Researcher: The target is a leucine-rich repeat (LRR) domain protein from the Cannabaceae, possibly just one domain of it. Its sequence is: MLIICISLMLHLWQLGPDFKFQTIAQNLPPEEVSALKDMSNKLGRKQPFEFNASVCIDDQRFAIFVAGISCDCTYDNNRTCHVTKLFWNDDGLTGNVPEEVANLTHLEELNLSGNELYGAIPDFLGNMTSLYQVDLSNNQLSGPIPDSVGNLKAQAQNL

The starting design, a 67-residue minibinder, is: MYLIVYKKPNGTTDLIIGPDENFFSYADPDDEYEYYLYASNKEELKELLKDEGVSPHLKRIIKKLLS

In silico complex, binder last:
Amino acid sequence: MLIICISLMLHLWQLGPDFKFQTIAQNLPPEEVSALKDMSNKLGRKQPFEFNASVCIDDQRFAIFVAGISCDCTYDNNRTCHVTKLFWNDDGLTGNVPEEVANLTHLEELNLSGNELYGAIPDFLGNMTSLYQVDLSNNQLSGPIPDSVGNLKAQAQNL
Amino acid sequence: MYLIVYKKPNGTTDLIIGPDENFFSYADPDDEYEYYLYASNKEELKELLKDEGVSPHLKRIIKKLLS
């Protein structure tokens, strides 16, 4: 009898309290969440939250002004987000430009200007197929500009 | 397309590259530079290829950007 409150109301009651929270969340892939965590830890970035899969949710102003990211959440029928912009400029960062930047596979704009970054400008920037805007100015980077930076033009052809 | 490359006497190198002039970062014109390269469009990039002050290495990068 209880289970049969079931038939008409069953769909609703089978959905139970646990099922009430099955709204489709707009999530970052785990690889991008890990990349953001690892980069912020390596660079000494302080933020009043922990990066998680939901950082891009409906309030993009939090993502922009607190997390320093912009997202595109139109993937997989609006179920998946990707980081498209990283603007951690003037954030008191130190260290090298981290390799995990390349794990943001849909990244279009990278702004790390006005920090205390050192070491080389990384070769991998030219291999990032969505990347078309880079600002690494006002740091303490050194060494030659990698030949691969010339590859960024391919994305900028969308003039 | 723009390219900003400059090197200060202390050996530091700055890079800005992007599709147009709409950006917030800007090299301070009062800073001391060992060299400073600026191009705000393809025509200006082509002029850098004629500049004897631009290294062969940077010219290869500029040629890739123009191709």

Where does it sit?

Modeller: Its second strand pairs with the target's backbone at Val134, Leu136 and Leu141, while its second helix lies over Ile145, Asp147 and Gly150. Every residue we name above 100 is the target's, and the rest are the binder's. All structures and binding outcomes here are predictions from modelled complexes, not measurements.

Researcher: The first trial puts serine in place of Asn10 and Asp14, isoleucine in place of Pro19 and asparagine in place of His57. Asn10 has no steady contact, Asp14 meets Ser137 and Asn138, Pro19 rests on Tyr132 and Gln133, and His57 hydrogen-bonds to Ile145 and Asp147. How well does this bind?

Modeller: Probably less well than before, so the starting design stays. The variant has no reliable predicted position, and no single mutation can be blamed.

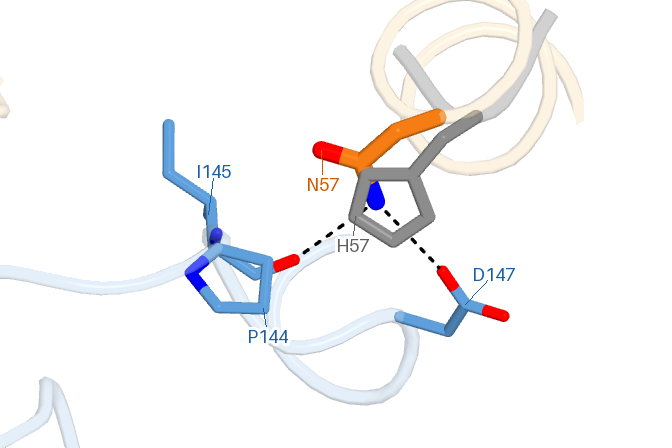
Asparagine in place of His57 near Pro144, Ile145 and Asp147, with the old side chain gray, the new one orange and target residues blue. The close-ups each come from a single predicted structure, whose polar contacts are dashed; a bond that most other predictions lack is treated as absent in the text.

Researcher: With proline in place of Ala27, a loop residue without steady contact, does binding go down?

Modeller: No, it is predicted to stay level, and the mutation is not adopted. The backbone of Ser25 gains a hydrogen bond to Asp135, but the proline makes no lasting contact, which may explain the indifference.

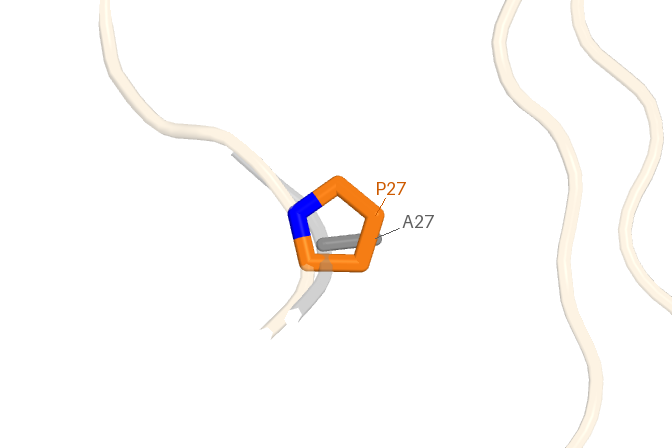
Proline in place of Ala27, with no target residue close enough to draw.

Researcher: Glycine in place of Pro19, the loop residue on Tyr132 and Gln133: keep or toss?

Modeller: Either, since predicted binding is about the same, so proline stays. Glycine only grazes Gln133, and Ile17 shifts its packing from Val134 to Val149. The ring's contacts seem dispensable.

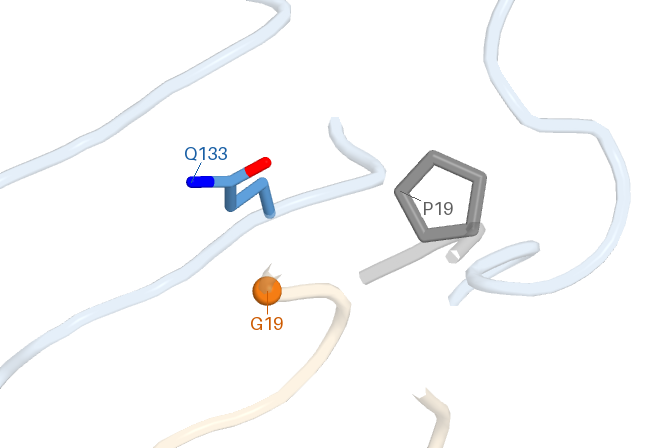
Glycine in place of Pro19 beside Gln133, with the old binder laid onto the new pose.

Researcher: How does serine in place of Thr12, which lies against Gln140 from the second strand, alter the interaction?

Modeller: The predicted interaction is enhanced, making this the best design so far. Serine keeps the hydroxyl, drops a methyl and still lies against Gln140. The contacts don't explain the gain.

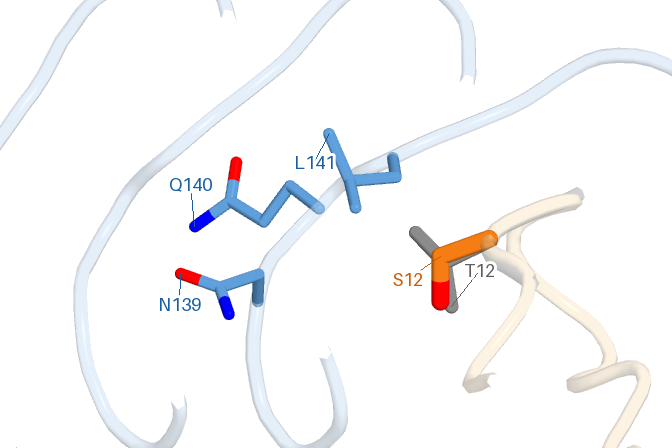
Serine in place of Thr12 near Asn139, Gln140 and Leu141.

Researcher: In the second helix, Ile61 packs against Ile145 and Asp147, and Leu65 against Gly150 and Lys153. With asparagine in place of Ile61 and serine in place of Leu65, how well does it bind?

Modeller: Probably far less well, so both are dropped. No trustworthy arrangement emerges. Polar side chains likely cover this surface poorly and may loosen the helix's own packing, though the two effects and the two mutations can't be separated.

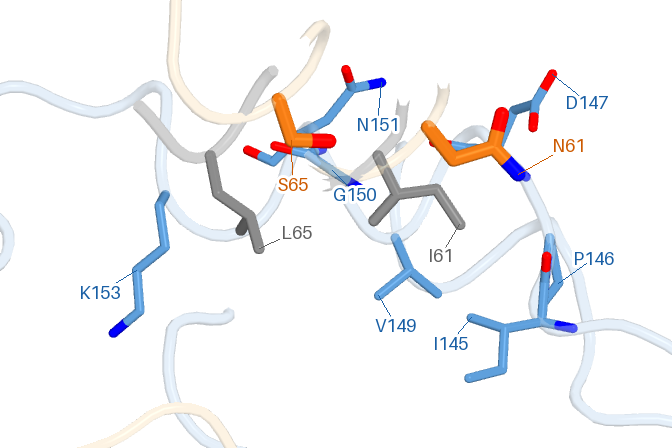
Asparagine in place of Ile61 and serine in place of Leu65 near Ile145, Asp147, Gly150 and Lys153, laid onto the earlier design's pose.

Researcher: Take tyrosine in place of Pro19, now touching Tyr132, and glutamate in place of Leu65, on Gly150 and Lys153. Does binding go down?

Modeller: Yes, predicted binding falls sharply, and neither is kept. The model cannot place the binder with confidence. Burying a charge where leucine sat could be costly, but the bulky tyrosine may also contribute.

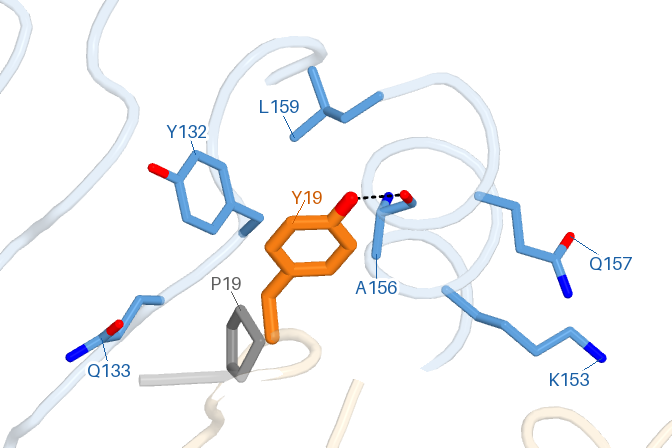
Tyrosine in place of Pro19, with target residues including Tyr132, Gln133 and Lys153.

Researcher: Next come arginine in place of Ile4, isoleucine in place of Thr13, alanine in place of Ile16 and proline in place of Ala27. Ile4 and Ala27 lack steady contacts, Thr13 pairs backbones with Leu141, and Ile16 lies on Asp135 and Ser137. Keep or toss?

Modeller: Keep; predicted binding improves, and all four enter the best design so far. Arg4 hydrogen-bonds to Ser137, Ile13 retains the pairing and packs against Ile145, Ala16 rests on Asp135, and Pro27 brushes Asn138. Leu15 also gains a backbone bond to Ser137. A nonpolar residue facing the hydrophobic patch and a smaller one facing polar residues plausibly help, but the credit belongs to the group.

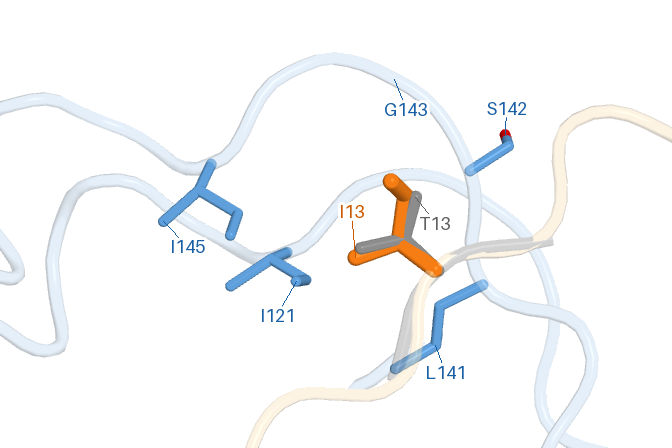
Isoleucine in place of Thr13 among Ile121, Leu141, Ser142, Gly143 and Ile145.

Researcher: How does restoring alanine in place of Pro27, which brushes Asn138, alter the interaction?

Modeller: It is predicted to be essentially unaltered, and proline remains. Alanine has no steady contact, and Ser25 loses hydrogen bonds to Asp135 and Ser137. Proline therefore seems unnecessary for the preceding gain.

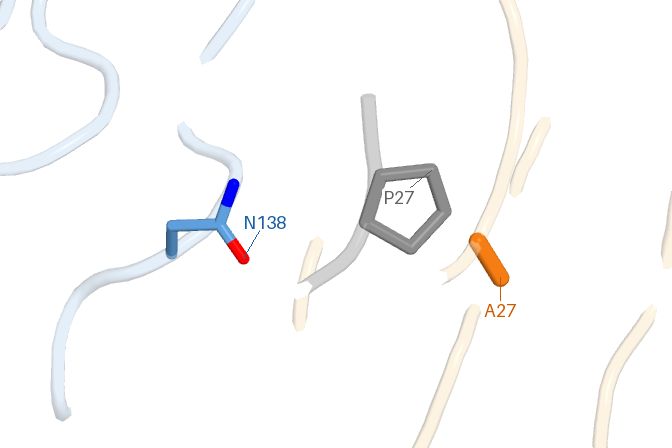
Alanine in place of Pro27 near Asn138.

Researcher: Phe23 lightly touches Asn111 and Gln133, and Asp31 lightly touches Asn138. With serine in place of Phe23 and tyrosine in place of Asp31, how well does it bind?

Modeller: Probably about as well as before, so nothing carries forward. Ser23 skims Gln133, while Tyr31 finds no regular partner. These marginal loop contacts presumably offer little to lose.

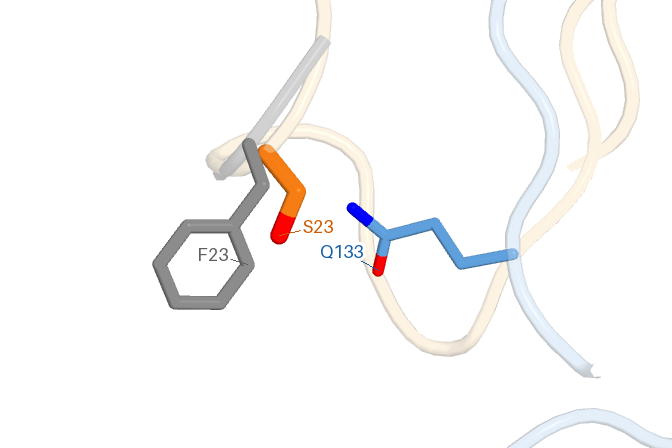
Serine in place of Phe23 near Gln133.

Researcher: Now glycine in place of Asp14, which packs against Ser137 and hydrogen-bonds to Asn138's backbone, and glutamate in place of Pro56, a second-helix residue with no steady contact. Does binding go down?

Modeller: No, predicted binding rises greatly, and this becomes the best design so far. Gly14 only skims Leu136, Ser137 and Ile145, and Glu56 stays clear of the target. Tyr6 now bonds to Asn138's backbone, and Ile13 moves from Ile145 onto Ile121 and Leu141, while Arg4 and Leu15 lose their bonds to Ser137. Removing the aspartate may let the strand seat better, or replacing proline may steady the helix. Neither mutation is tried alone.

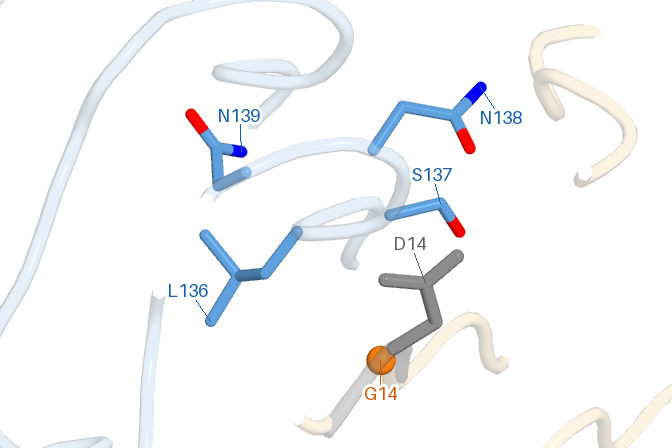
Glycine in place of Asp14 beside Leu136, Ser137, Asn138 and Asn139.

Researcher: Consider valine in place of Phe23, isoleucine in place of Phe24, alanine in place of Pro27 and asparagine in place of His57. Phe23 now meets Glu109, Asn111 and Gln133, Phe24 covers Gln133 and Asp135, Pro27 brushes Asn138, and His57 bonds to Ile145's backbone and Asp147. Keep or toss?

Modeller: Either; predicted binding holds steady, and the set is not adopted. Val23, Ile24 and Ala27 make only glancing contacts, but Asn57 preserves histidine's hydrogen bonds. The loop's aromatic rings appear optional, and an amide seems able to do histidine's job.

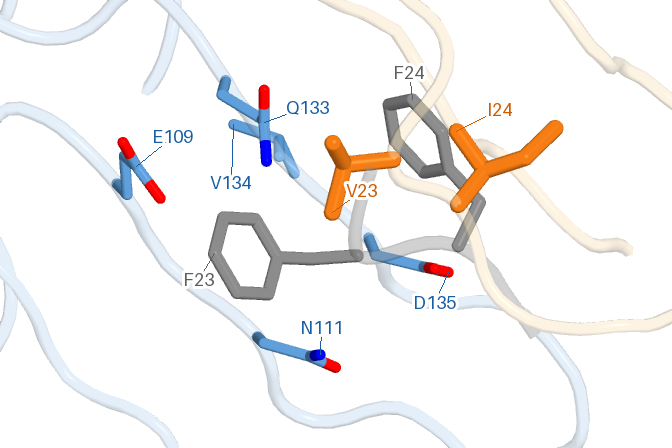
Valine in place of Phe23 and isoleucine in place of Phe24 near Glu109, Asn111, Gln133, Val134 and Asp135.

Researcher: How do glutamate in place of Lys46, in the first helix, and aspartate in place of Glu52, in a loop, alter the interaction? Neither original has a steady target contact.

Modeller: They leave the predicted interaction about the same and are set aside. Tyr26 loses a backbone bond to Asn138, but neither new residue engages the target, which probably explains it.

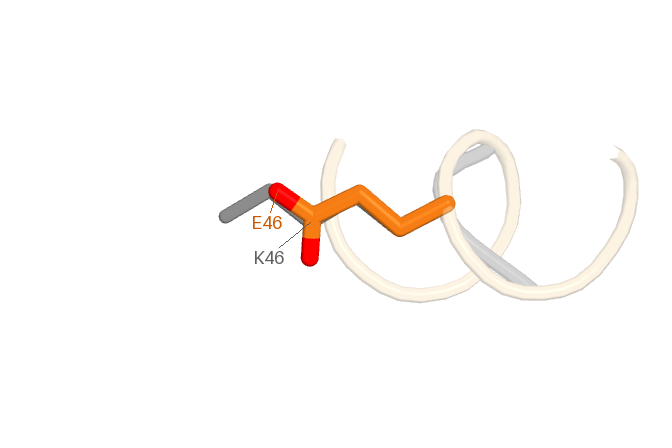
Glutamate in place of Lys46, paired here with the mutation at 52, with no target residue within drawing range.

Researcher: And with only glutamate in place of Lys46, away from the interface, how well does it bind?

Modeller: Probably about as well again, so lysine stays. Glu46 makes no contact, and Phe23 loses its backbone bond to Asn111. Reversing this charge seems to matter little.

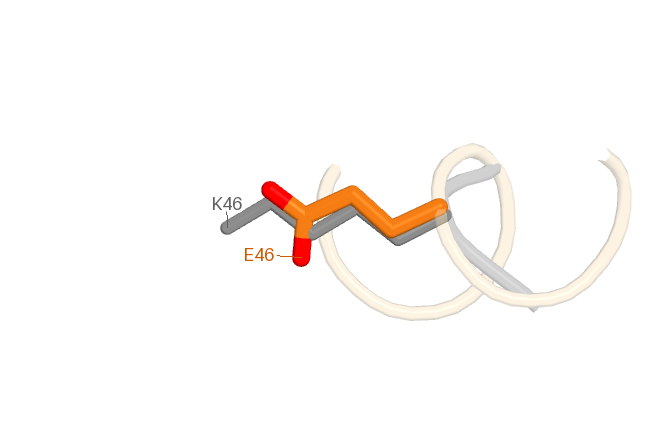
Glutamate in place of Lys46 alone, with no target residue near enough to show.

Researcher: Take leucine in place of Ile17, tyrosine in place of Lys64, glutamine in place of Leu65 and histidine in place of Ser67. Ile17 pairs backbones with Val134, Lys64 and Leu65 lie on Gly150, and Ser67 has no steady partner. Does binding go down?

Modeller: Yes, steeply in the prediction, and all are discarded. The binder's placement becomes uncertain. A polar residue at 65 is again a suspect, though the other mutations could be responsible.

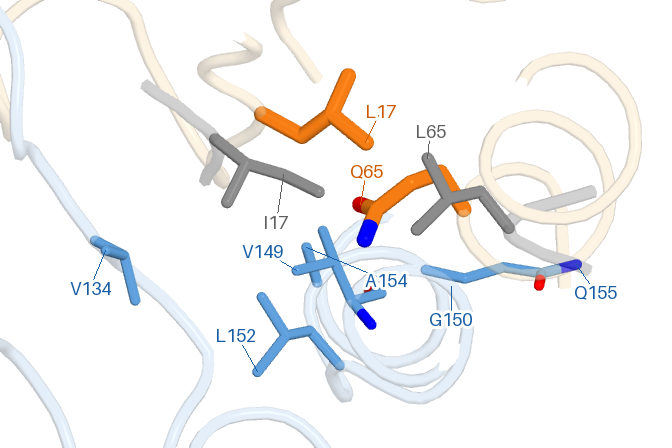
Leucine in place of Ile17 and glutamine in place of Leu65 near Val134, Val149, Gly150 and Leu152, laid onto the earlier design's pose.

Researcher: What about glutamine in place of Met1, leucine in place of Phe24, and phenylalanine in place of Leu58 and Leu66? Met1 touches Ala154, Phe24 covers Gln133 and Asp135, Leu58 packs against Ile145, and Leu66 has no steady contact. Keep or toss?

Modeller: Toss; predicted binding is much worse. Yet Gln1 reaches Lys153 and Ala154, Leu24 and Phe58 keep the old partners, and Phe66 stays off the target. Phe23 loses Glu109 and Asn111, but the contacts hardly account for such a drop. The larger rings might strain the binder's own packing.

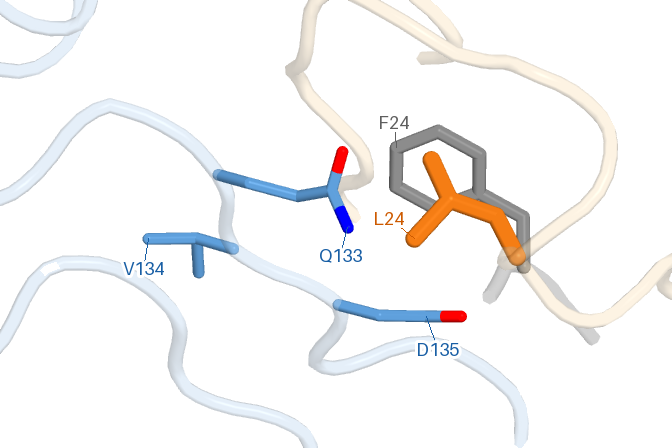
Leucine in place of Phe24 near Gln133, Val134 and Asp135.

Researcher: Take threonine in place of Met1 and Leu65, phenylalanine in place of Ile13 and tyrosine in place of Ile61. Met1 touches Ala154, Leu65 touches Gly150, Ile13 lies against Ile121, Leu141 and Ser142, and Ile61 against Ile145 and Asp147. How is the interaction altered?

Modeller: It is predicted to be greatly diminished, so none is kept. No dependable complex emerges. Aromatic rings may crowd spaces that suit isoleucine, and Leu65 again gives way to a polar residue, but the causes are entangled.

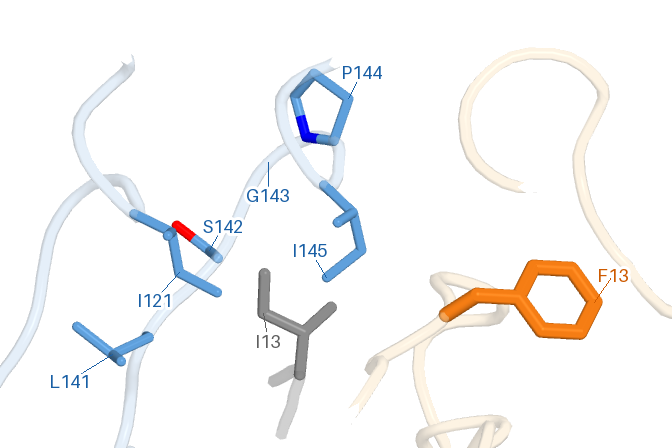
Phenylalanine in place of Ile13 near Ile121, Leu141, Ser142 and Ile145, laid onto the earlier design's pose.

Researcher: Which design is best overall?

Modeller: The one carrying Arg4, Ser12, Ile13, Gly14, Ala16, Pro27 and Glu56. It has a confidently modelled interface and is predicted to bind far better than the start. Its sequence is: MYLRVYKKPNGSIGLAIGPDENFFSYPDPDDEYEYYLYASNKEELKELLKDEGVSEHLKRIIKKLLS

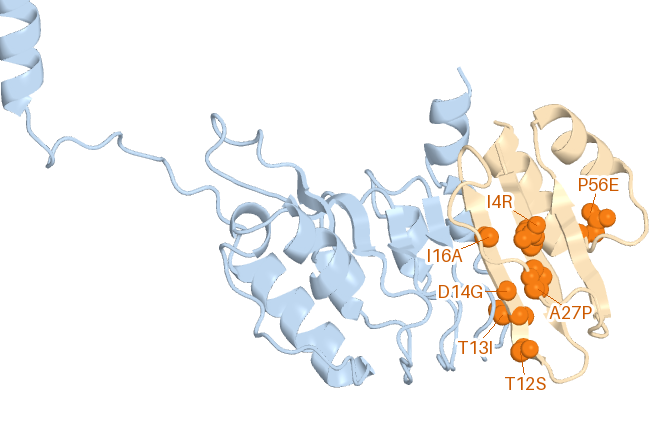
The final complex, with the target pale blue, the binder pale orange and side chains that differ from the start as orange spheres.

Researcher: What does this target want from a binder?

Modeller: The predictions favor a strand whose positions 13, 15 and 17 pair with the backbone of Leu141, Leu136 and Val134. Aliphatic side chains at 13 and 15 cover Ile121, Leu141 and Val149. Serine is favored at 12, and small residues at 14 and 16, although the latter evidence comes from combined mutations.

They also favor Val5, Leu58 and Ile61 around Ile145, leucine at 65 over Gly150, and a hydrogen-bonding histidine or asparagine at 57 for Ile145's backbone and Asp147. Loop positions 23, 24 and 27 are forgiving, and position 46 tolerates either charge.

They argue against polar or charged residues at 65, replacing Ile61, and aromatic bulk at 13 or 58. Each of these comes with a large predicted loss, but always alongside other mutations.